# Fitting a helical minibinder to a DUF3052 surface

How does a binder cover a greasy patch when charged side chains and exposed backbone lie right beside it? Hydrocarbon is easy to bury, but a polar group that gives up its water needs a new partner. This is the problem on one face of our target, a DUF3052 family protein from Caulobacteraceae (possibly a single domain of it), where valine, leucine and isoleucine mingle with lysine, aspartate and serine.

Target sequence: MAVVSTKSRMDKIGVKGGMRVAVMGVKDPTLSAELAEQGAVPVAELGNLDILFYAADSAEALARIDALVPMLADKGALWVVSAKGKSAIVKGAEVIEAAKAKGLIDNKVVAFSPTHSSLRFTRAKVAAPDPAEG

Starting binder, 73 residues: QNYRKSAPYKDFEAFAREQARLNGVSVKDLREYNGDWFNILGSRPTSPERLDDYKDEVAHGAALLKKEKEAAQ

Computed backbone of the complex, before any changes:
Amino acid sequence: MAVVSTKSRMDKIGVKGGMRVAVMGVKDPTLSAELAEQGAVPVAELGNLDILFYAADSAEALARIDALVPMLADKGALWVVSAKGKSAIVKGAEVIEAAKAKGLIDNKVVAFSPTHSSLRFTRAKVAAPDPAEG
Amino acid sequence: QNYRKSAPYKDFEAFAREQARLNGVSVKDLREYNGDWFNILGSRPTSPERLDDYKDEVAHGAALLKKEKEAAQ
């Protein structure tokens, strides 16, 4: 049965204590406080990130996604935040295609705020060693 | 390619319509509230696991729309 979740967005996104988190261009009035309450470590050094929140509010923002991929830890996630509705400059399908072109794959959607959605991206399976291929 | 006639898309569309009905909101409003989910699911093949994620968000969106409509009245 599909159930409307009452979990906080921090829980849905999976922010846990000790995670290295950076926020780029996301203007959300409570995000910083919520991250702190979860024990996340906000970092200015953009490397080995467990989570990167990134605002996709323009075509230029989409073009920059390739520069973000190296900032992620191996299991790190890029959460692209974009506006809802028909007036949104950047649409979710465009975010998915831009991220896919850079080796990422979407694997979760979270309602970020009344005005914004968020999409989780991780590295698609890339030339990793075959685990036990005969 | 157009996946709007695919079984996963039709399942999602029927689910969204039921959520709208249960919450007393229009499918049009729910579609606009949840961004591009209908367009995304109509434009690519979708696995059952991904479909469940989008269904959860549509259900959440319908409930939020209901609350917003009630608060606005």
């Amino acid at each position: 049965m599909a159930v409307v979740s009452t979990k906080s967005r921090m829980d849905k996104i999976g922010v846990k204590g000790g995670m290295r988190v950076a926020v780029m261009g996301v203007k959300d009035p409570t995000l910083s406080a919520e991250l702190a309450e979860q024990g996340a470590v906000p970092v200015a050094e953009l490397g080995n990130l467990d989570i990167l929140f990134y605002a996709a509010d323009s075509a230029e923002a989409l073009a920059r996604i390739d520069a973000l991929v190296p900032m992620l830890a191996d299991k790190g996630a890029l959460w692209v935040v974009s506006a809802k509705g028909k007036s949104a400059i950047v649409k979710g399908a465009e975010v998915i295609e831009a991220a896919k072109a850079k080796g990422l794959i979407d694997n979760k959607v979270v309602a970020f705020s009344p005005t914004h959605s968020s999409l989780r991206f991780t590295r698609a399976k890339v030339a990793a060693p075959d685990p036990a291929e005969g | 390619q157009n996946y709007r006639k695919s079984a996963p898309y039709k399942d999602f569309e029927a689910f969204a319509r039921e959520q709208a009905r249960l919450n007393g909101v229009s499918v049009k409003d729910l579609r606009e509230y949840n961004g591009d989910w209908f367009n995304i699911l109509g434009s690519r093949p979708t696995s059952p696991e991904r479909l469940d994620d989008y269904k959860d968000e549509v259900a959440h969106g319908a409930a939020l729309l209901k609350k917003e409509k009630e608060a606005a009245q």

The binder begins with helices 2 and 3 doing most of the touching. Its D36 and I40 lie against the target helix carrying G92 and I96, while W37, Y54 and E57 gather around the target's strand residue V109.

Every structure here is computed, and every gain or loss is a computational estimate rather than a measurement. In each trial, a script makes substitutions in the parent sequence, meaning the best design so far.

## The rim of the site

Trial 1 makes the substitution R44H, and computed binding goes down. From a binder loop, R44 forms a salt bridge with the target's D106. Histidine is shorter and mostly uncharged at neutral pH, so it probably cannot maintain that pairing, though the variant's placement is too uncertain to confirm this.

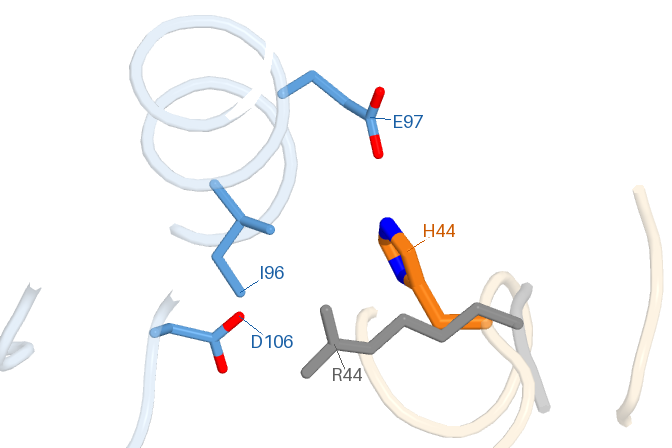
R44H near the target's I96, E97 and D106, with the old side chain in gray, the new one in orange and target residues in blue. The close-ups each come from a single predicted structure, whose polar contacts are dashed; a bond that most other predictions lack is treated as absent in the text.

Trial 2 pairs D56M with A63L and comes out behind in the prediction. In the parent, D56 only grazes the target's V3, and A63 has no lasting contact. The variant has no reliable binding geometry, and such sparse contacts do not explain the loss.

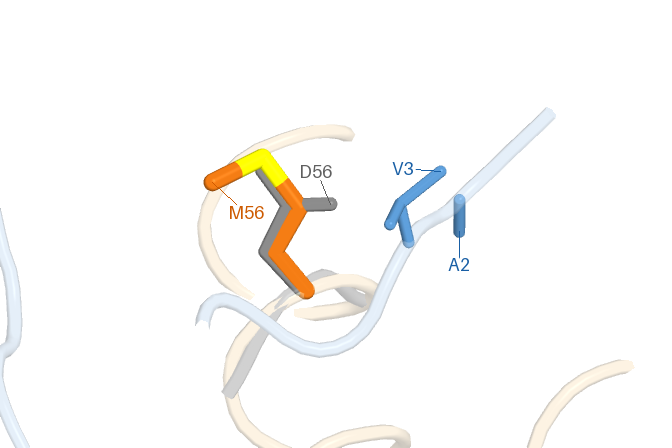
D56M with the target's A2 and V3.

Trial 3 combines Y33F, G35R and D53G, giving a better predicted binder that becomes the parent sequence. Y33 only brushes the target's K84 and P114, whereas F33 settles against K84 and G85. Shedding the hydroxyl may help the ring lie along the hydrocarbon stem of that lysine. R35 finds no steady partner, and position 53 stays marginal, with glycine just skimming the target's V109.

Meanwhile, the binder's E57 trades a hydrogen bond to the backbone of the target's A111 for a salt bridge with K84. The gain cannot be assigned to any one substitution.

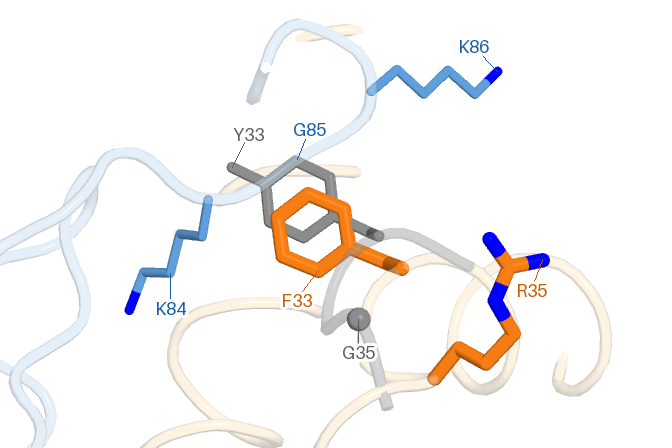
Y33F and G35R beside the target's K84, G85 and K86.

## The center, around the target's S117

With E57L in trial 4, predicted affinity decreases sharply. E57 suits this mixed surface: it rests against the target's V109 and A111, while its carboxylate pairs with K84 and hydrogen-bonds to S117. Leucine offers only hydrocarbon, which likely leaves those polar groups unsatisfied. The model cannot place this variant with confidence.

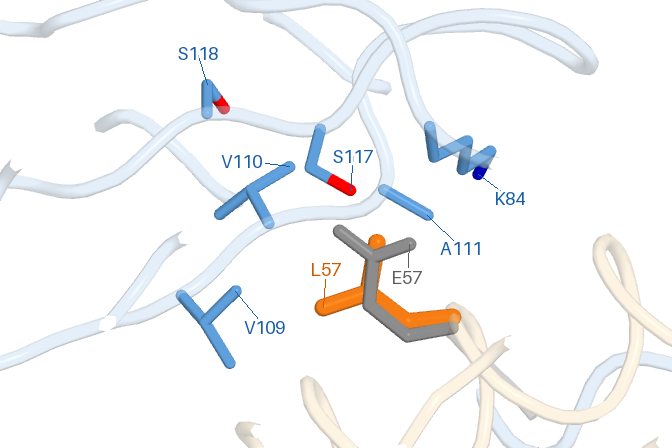
E57L among the target's K84, V109, A111 and S117.

W37V and G53L, together in trial 5, make a far poorer predicted binder. The parent's W37 covers the target's S117 and L119, an area valine is probably too small to span. Leucine also adds bulk where G53 passes close to the target's V109. With no dependable pose, either could be responsible.

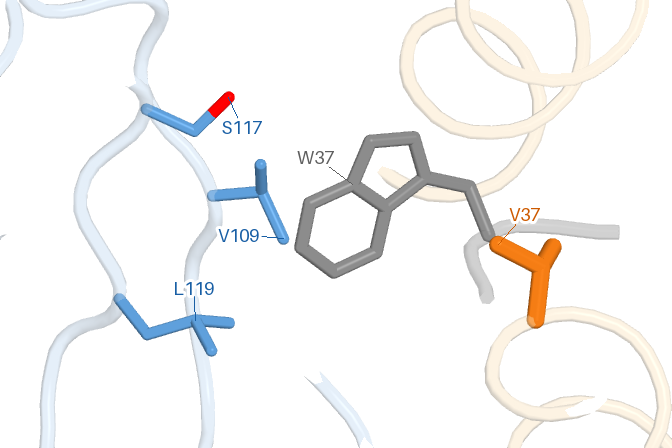
W37V facing the target's V109, S117 and L119.

Trial 6 introduces I40V, R44Y and E57S, and computed binding goes down steeply. In the parent, these positions provide packing against the target's I96 and salt bridges to D106 and K84. Valine shortens the first side chain, and neither tyrosine nor serine carries the charge it replaces. All are plausible costs, but the variant's pose is unresolved.

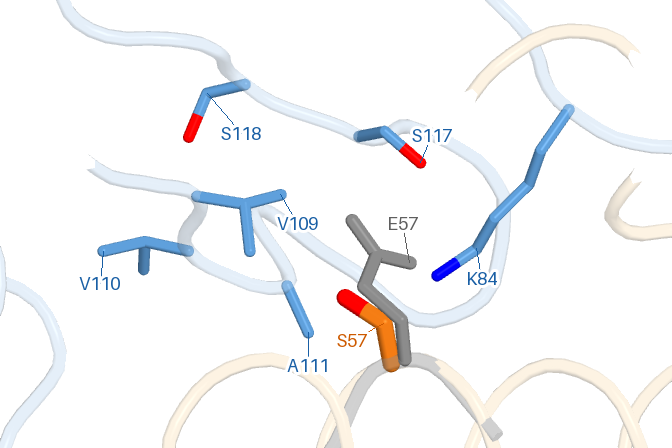
E57S with the target's K84, V109, A111 and S117.

The trio in trial 7, F33A, D56S and A63K, is predicted to be very damaging. Alanine removes the ring lying against the target's K84 and G85. Serine removes the charge from D56, which in this parent forms a salt bridge with the target's K12. A63 has no regular partner to lose. The first two substitutions are the likelier culprits, although no trustworthy pose emerges.

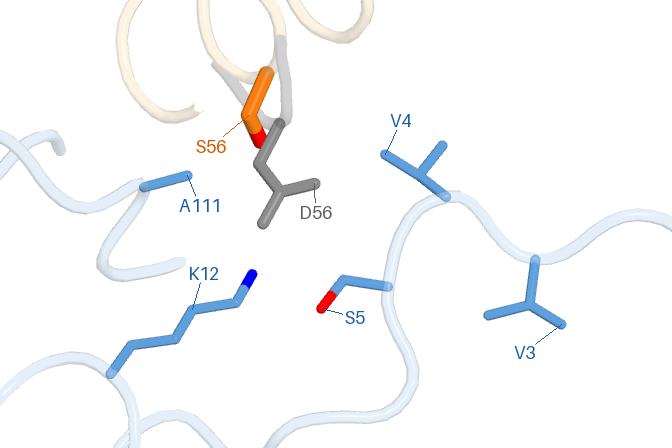
D56S near the target's V4, K12 and A111.

Trial 8 tests W37Y alone, which comes out behind in the prediction. Tyrosine touches the target's V109 and hydrogen-bonds to S117, but it gives up tryptophan's contact with L119, and the binder's E57 slips off V109. The new hydrogen bond apparently does not repay the lost packing, so the parent keeps W37.

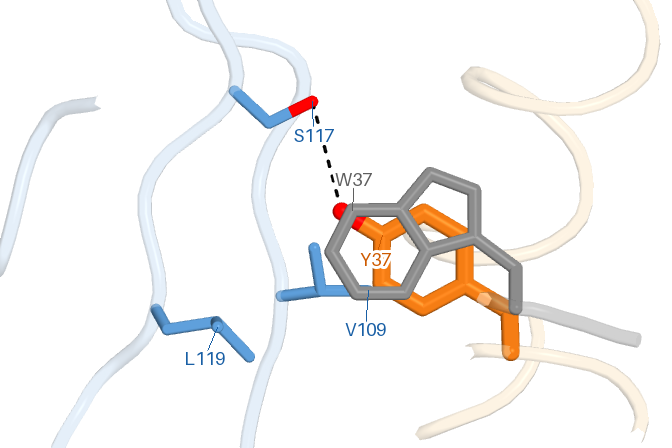
W37Y with the target's V109, S117 and L119.

## The flanks of the central patch

Trial 9 brings F15Y and R50M. Predicted affinity increases, and both are carried forward. R50 lies against the target's N107, while M50 extends along N107, K108 and V109. A flexible, uncharged chain may suit a stretch that already holds a lysine. Y15, by contrast, loses the contact F15 makes with the target's V4. The contacts point toward methionine as the helpful change, but the two are not tested separately.

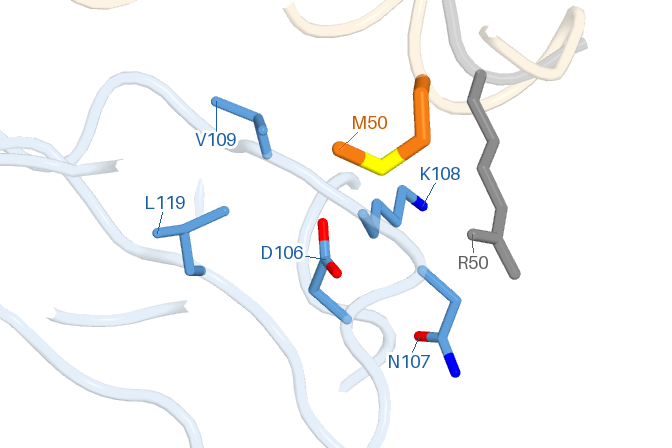
R50M along the target's N107, K108 and V109.

Trial 10 combines Q19H, N23S and E57L, and the result is a much poorer predicted binder. On helix 1, H19 makes fuller contact with the target's V3, and S23 grazes A2 just as asparagine does. L57 fits against the target's V109, A111 and S117, but the salt bridge to K84 and the hydrogen bond to S117 are gone. Together with trial 4, this suggests that filling the space cannot replace glutamate's polar bonds.

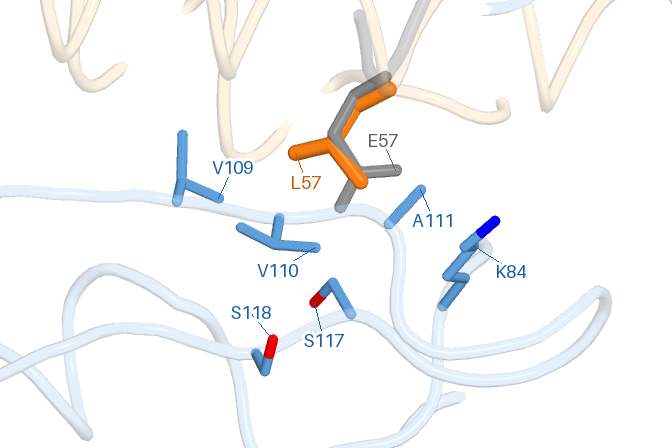
E57L beside the target's K84, V109, A111 and S117.

Trial 11 substitutes I40K, and computed binding goes down. I40 nestles against G92, A93 and I96 on the target helix, whereas lysine retains only I96. The binder's D36 also loses its contact with the target's K91, and M50 loses V109. A branched hydrophobe seems to fit this shallow, nonpolar surface better than a long chain with a charged tip.

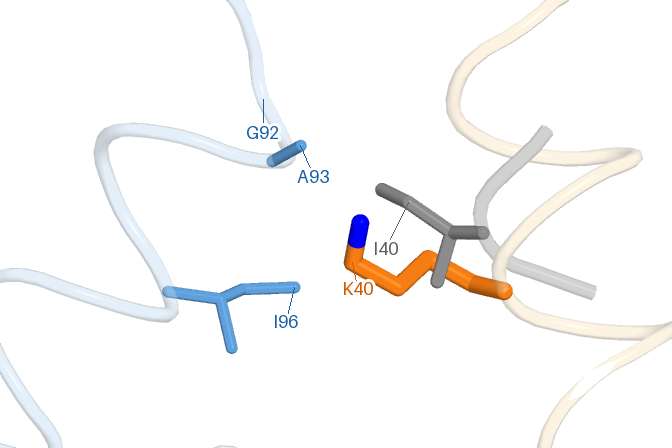
I40K against the target's G92, A93 and I96.

L64Y, in trial 12, is predicted to be advantageous and joins the parent sequence. L64 hardly reaches the target's P114, but tyrosine rests against it. Aromatic rings often pair well with proline, which is a reasonable explanation for the gain.

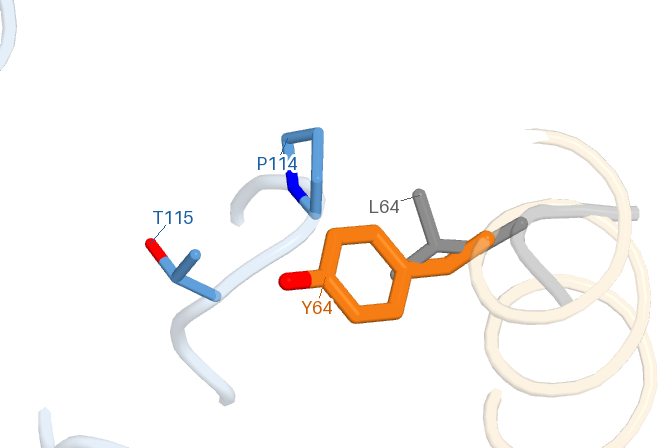
L64Y next to the target's P114 and T115.

## Helices 2 and 3 along the target's strands

Trial 13 makes Y15F, D56N and E57F, and comes out far behind in the prediction. Y15 has no stable target contact, but D56 and E57 pair with the target's K12 and K84. Neither asparagine nor phenylalanine can form a salt bridge. Losing that acidic pair is the probable cause, though the variant cannot be positioned reliably.

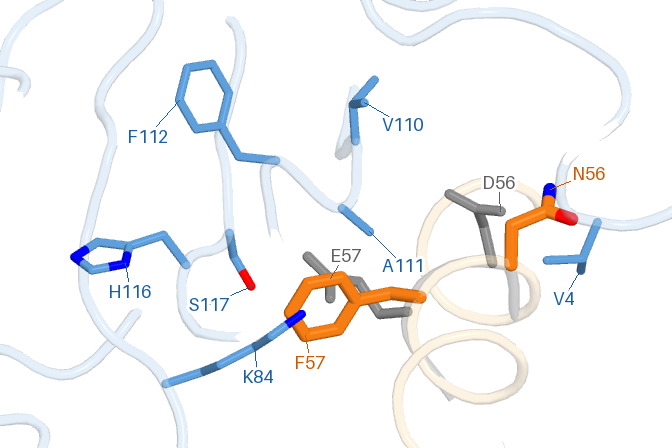
E57F and D56N near the target's V4, K84, A111 and S117.

With D36Q, M50V and G53I in trial 14, predicted affinity decreases greatly. D36 sits against the target's K91 and G92 and hydrogen-bonds to the G92 backbone, a geometry the longer glutamine may miss. Valine lacks methionine's reach along the target's N107 to V109, and isoleucine may crowd V109. Without a credible pose, these remain guesses.

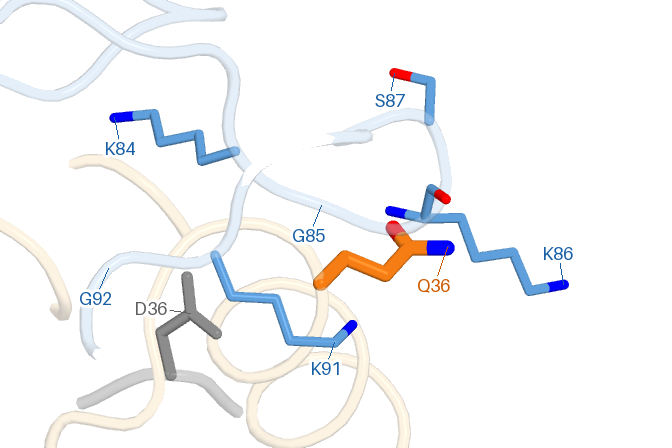
D36Q beside the target's K91 and G92, with K84 to S87 also drawn.

Trial 15 tries M50K with D52E, and computed binding goes down a long way. K50 keeps contact with the target's N107 and gains a salt bridge to D106, but leaves K108 and V109. The binder's R44 switches from D106 to the target's E97, and I40 loses G92. Position 52 has no consistent contact with either side chain. Lysine appears to take over R44's partner at the expense of packing, showing how a new salt bridge can accompany a worse prediction.

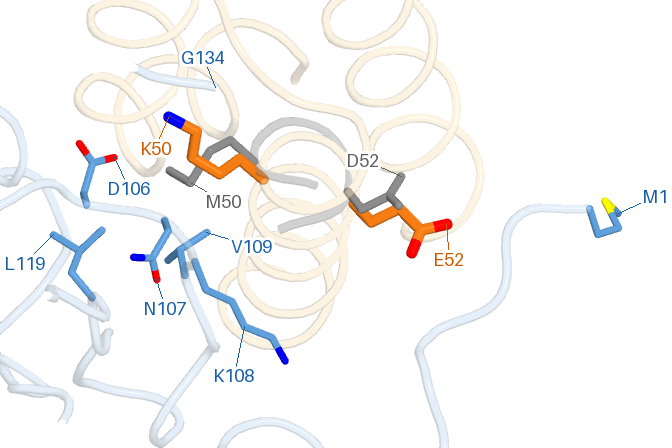
M50K and D52E with the target's D106, N107, K108 and V109.

W37L, the substitution in trial 16, yields a poorer predicted binder. W37 in this parent spans the target's V109, S117 and L119, and leucine holds none of them steadily. The binder's E57 regains its hydrogen bond to the target's A111 backbone, but that evidently does not compensate. As with tyrosine and valine, the replacement seems too small.

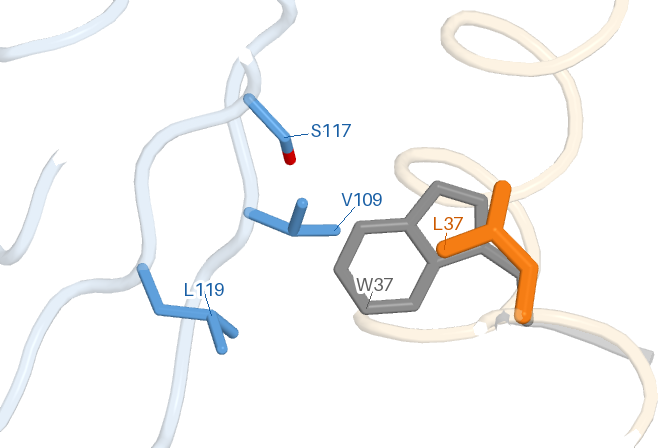
W37L opposite the target's V109, S117 and L119.

Trial 17 makes G53D, which comes out ahead in the prediction and is kept. Glycine merely skims the target's V109, whereas aspartate lies against it and hydrogen-bonds to its backbone, although the binder's M50 loses its own V109 contact. Satisfying an exposed backbone group likely helps, and aspartate is also less disruptive to a helix than glycine. This reverses a substitution from trial 3, suggesting that D53G was carried along by its companions.

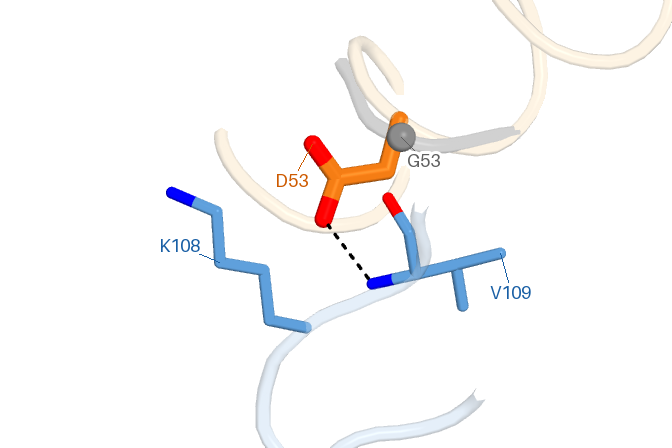
G53D beside the target's K108 and V109.

## The whole interface

The design from trial 17 is the best overall, a far better predicted binder than the start, with a confidently modelled interface. It carries F15Y, Y33F, G35R, R50M and L64Y.

Final binder: QNYRKSAPYKDFEAYAREQARLNGVSVKDLREFNRDWFNILGSRPTSPEMLDDYKDEVAHGAAYLKKEKEAAQ

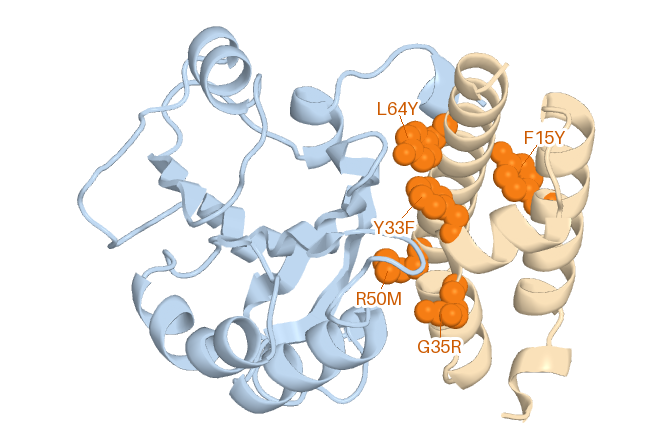
The final complex, with the target in pale blue, the binder in pale orange and side chains that differ from the start as orange spheres.

The predictions favor a nonpolar center with well-placed charges around it. Single substitutions give the clearest evidence on packing: the binder does best with tryptophan at 37 over the target's V109, S117 and L119, branched isoleucine at 40 against G92, A93 and I96, and an aromatic ring at 64 on P114. They also support glutamate at 57 for the target's K84 and S117, arginine at 44 for D106, and aspartate at 53 for the V109 backbone.

Grouped substitutions lend weaker support to the binder's F33 against the target's K84, M50 along N107 and K108, D36 at the G92 backbone, and D56 opposite K12. The binder's Y54 and H60 contact the target's V109 and A111 but are untested.

The predictions disfavor shrinking W37, removing the charge from E57 or R44, and placing lysine at 40 or, less certainly, at 50. Bulky hydrophobes at 53 appear only in combinations that fare badly. On this surface, the favored designs cover the hydrocarbon while keeping a partner for the polar groups beside it.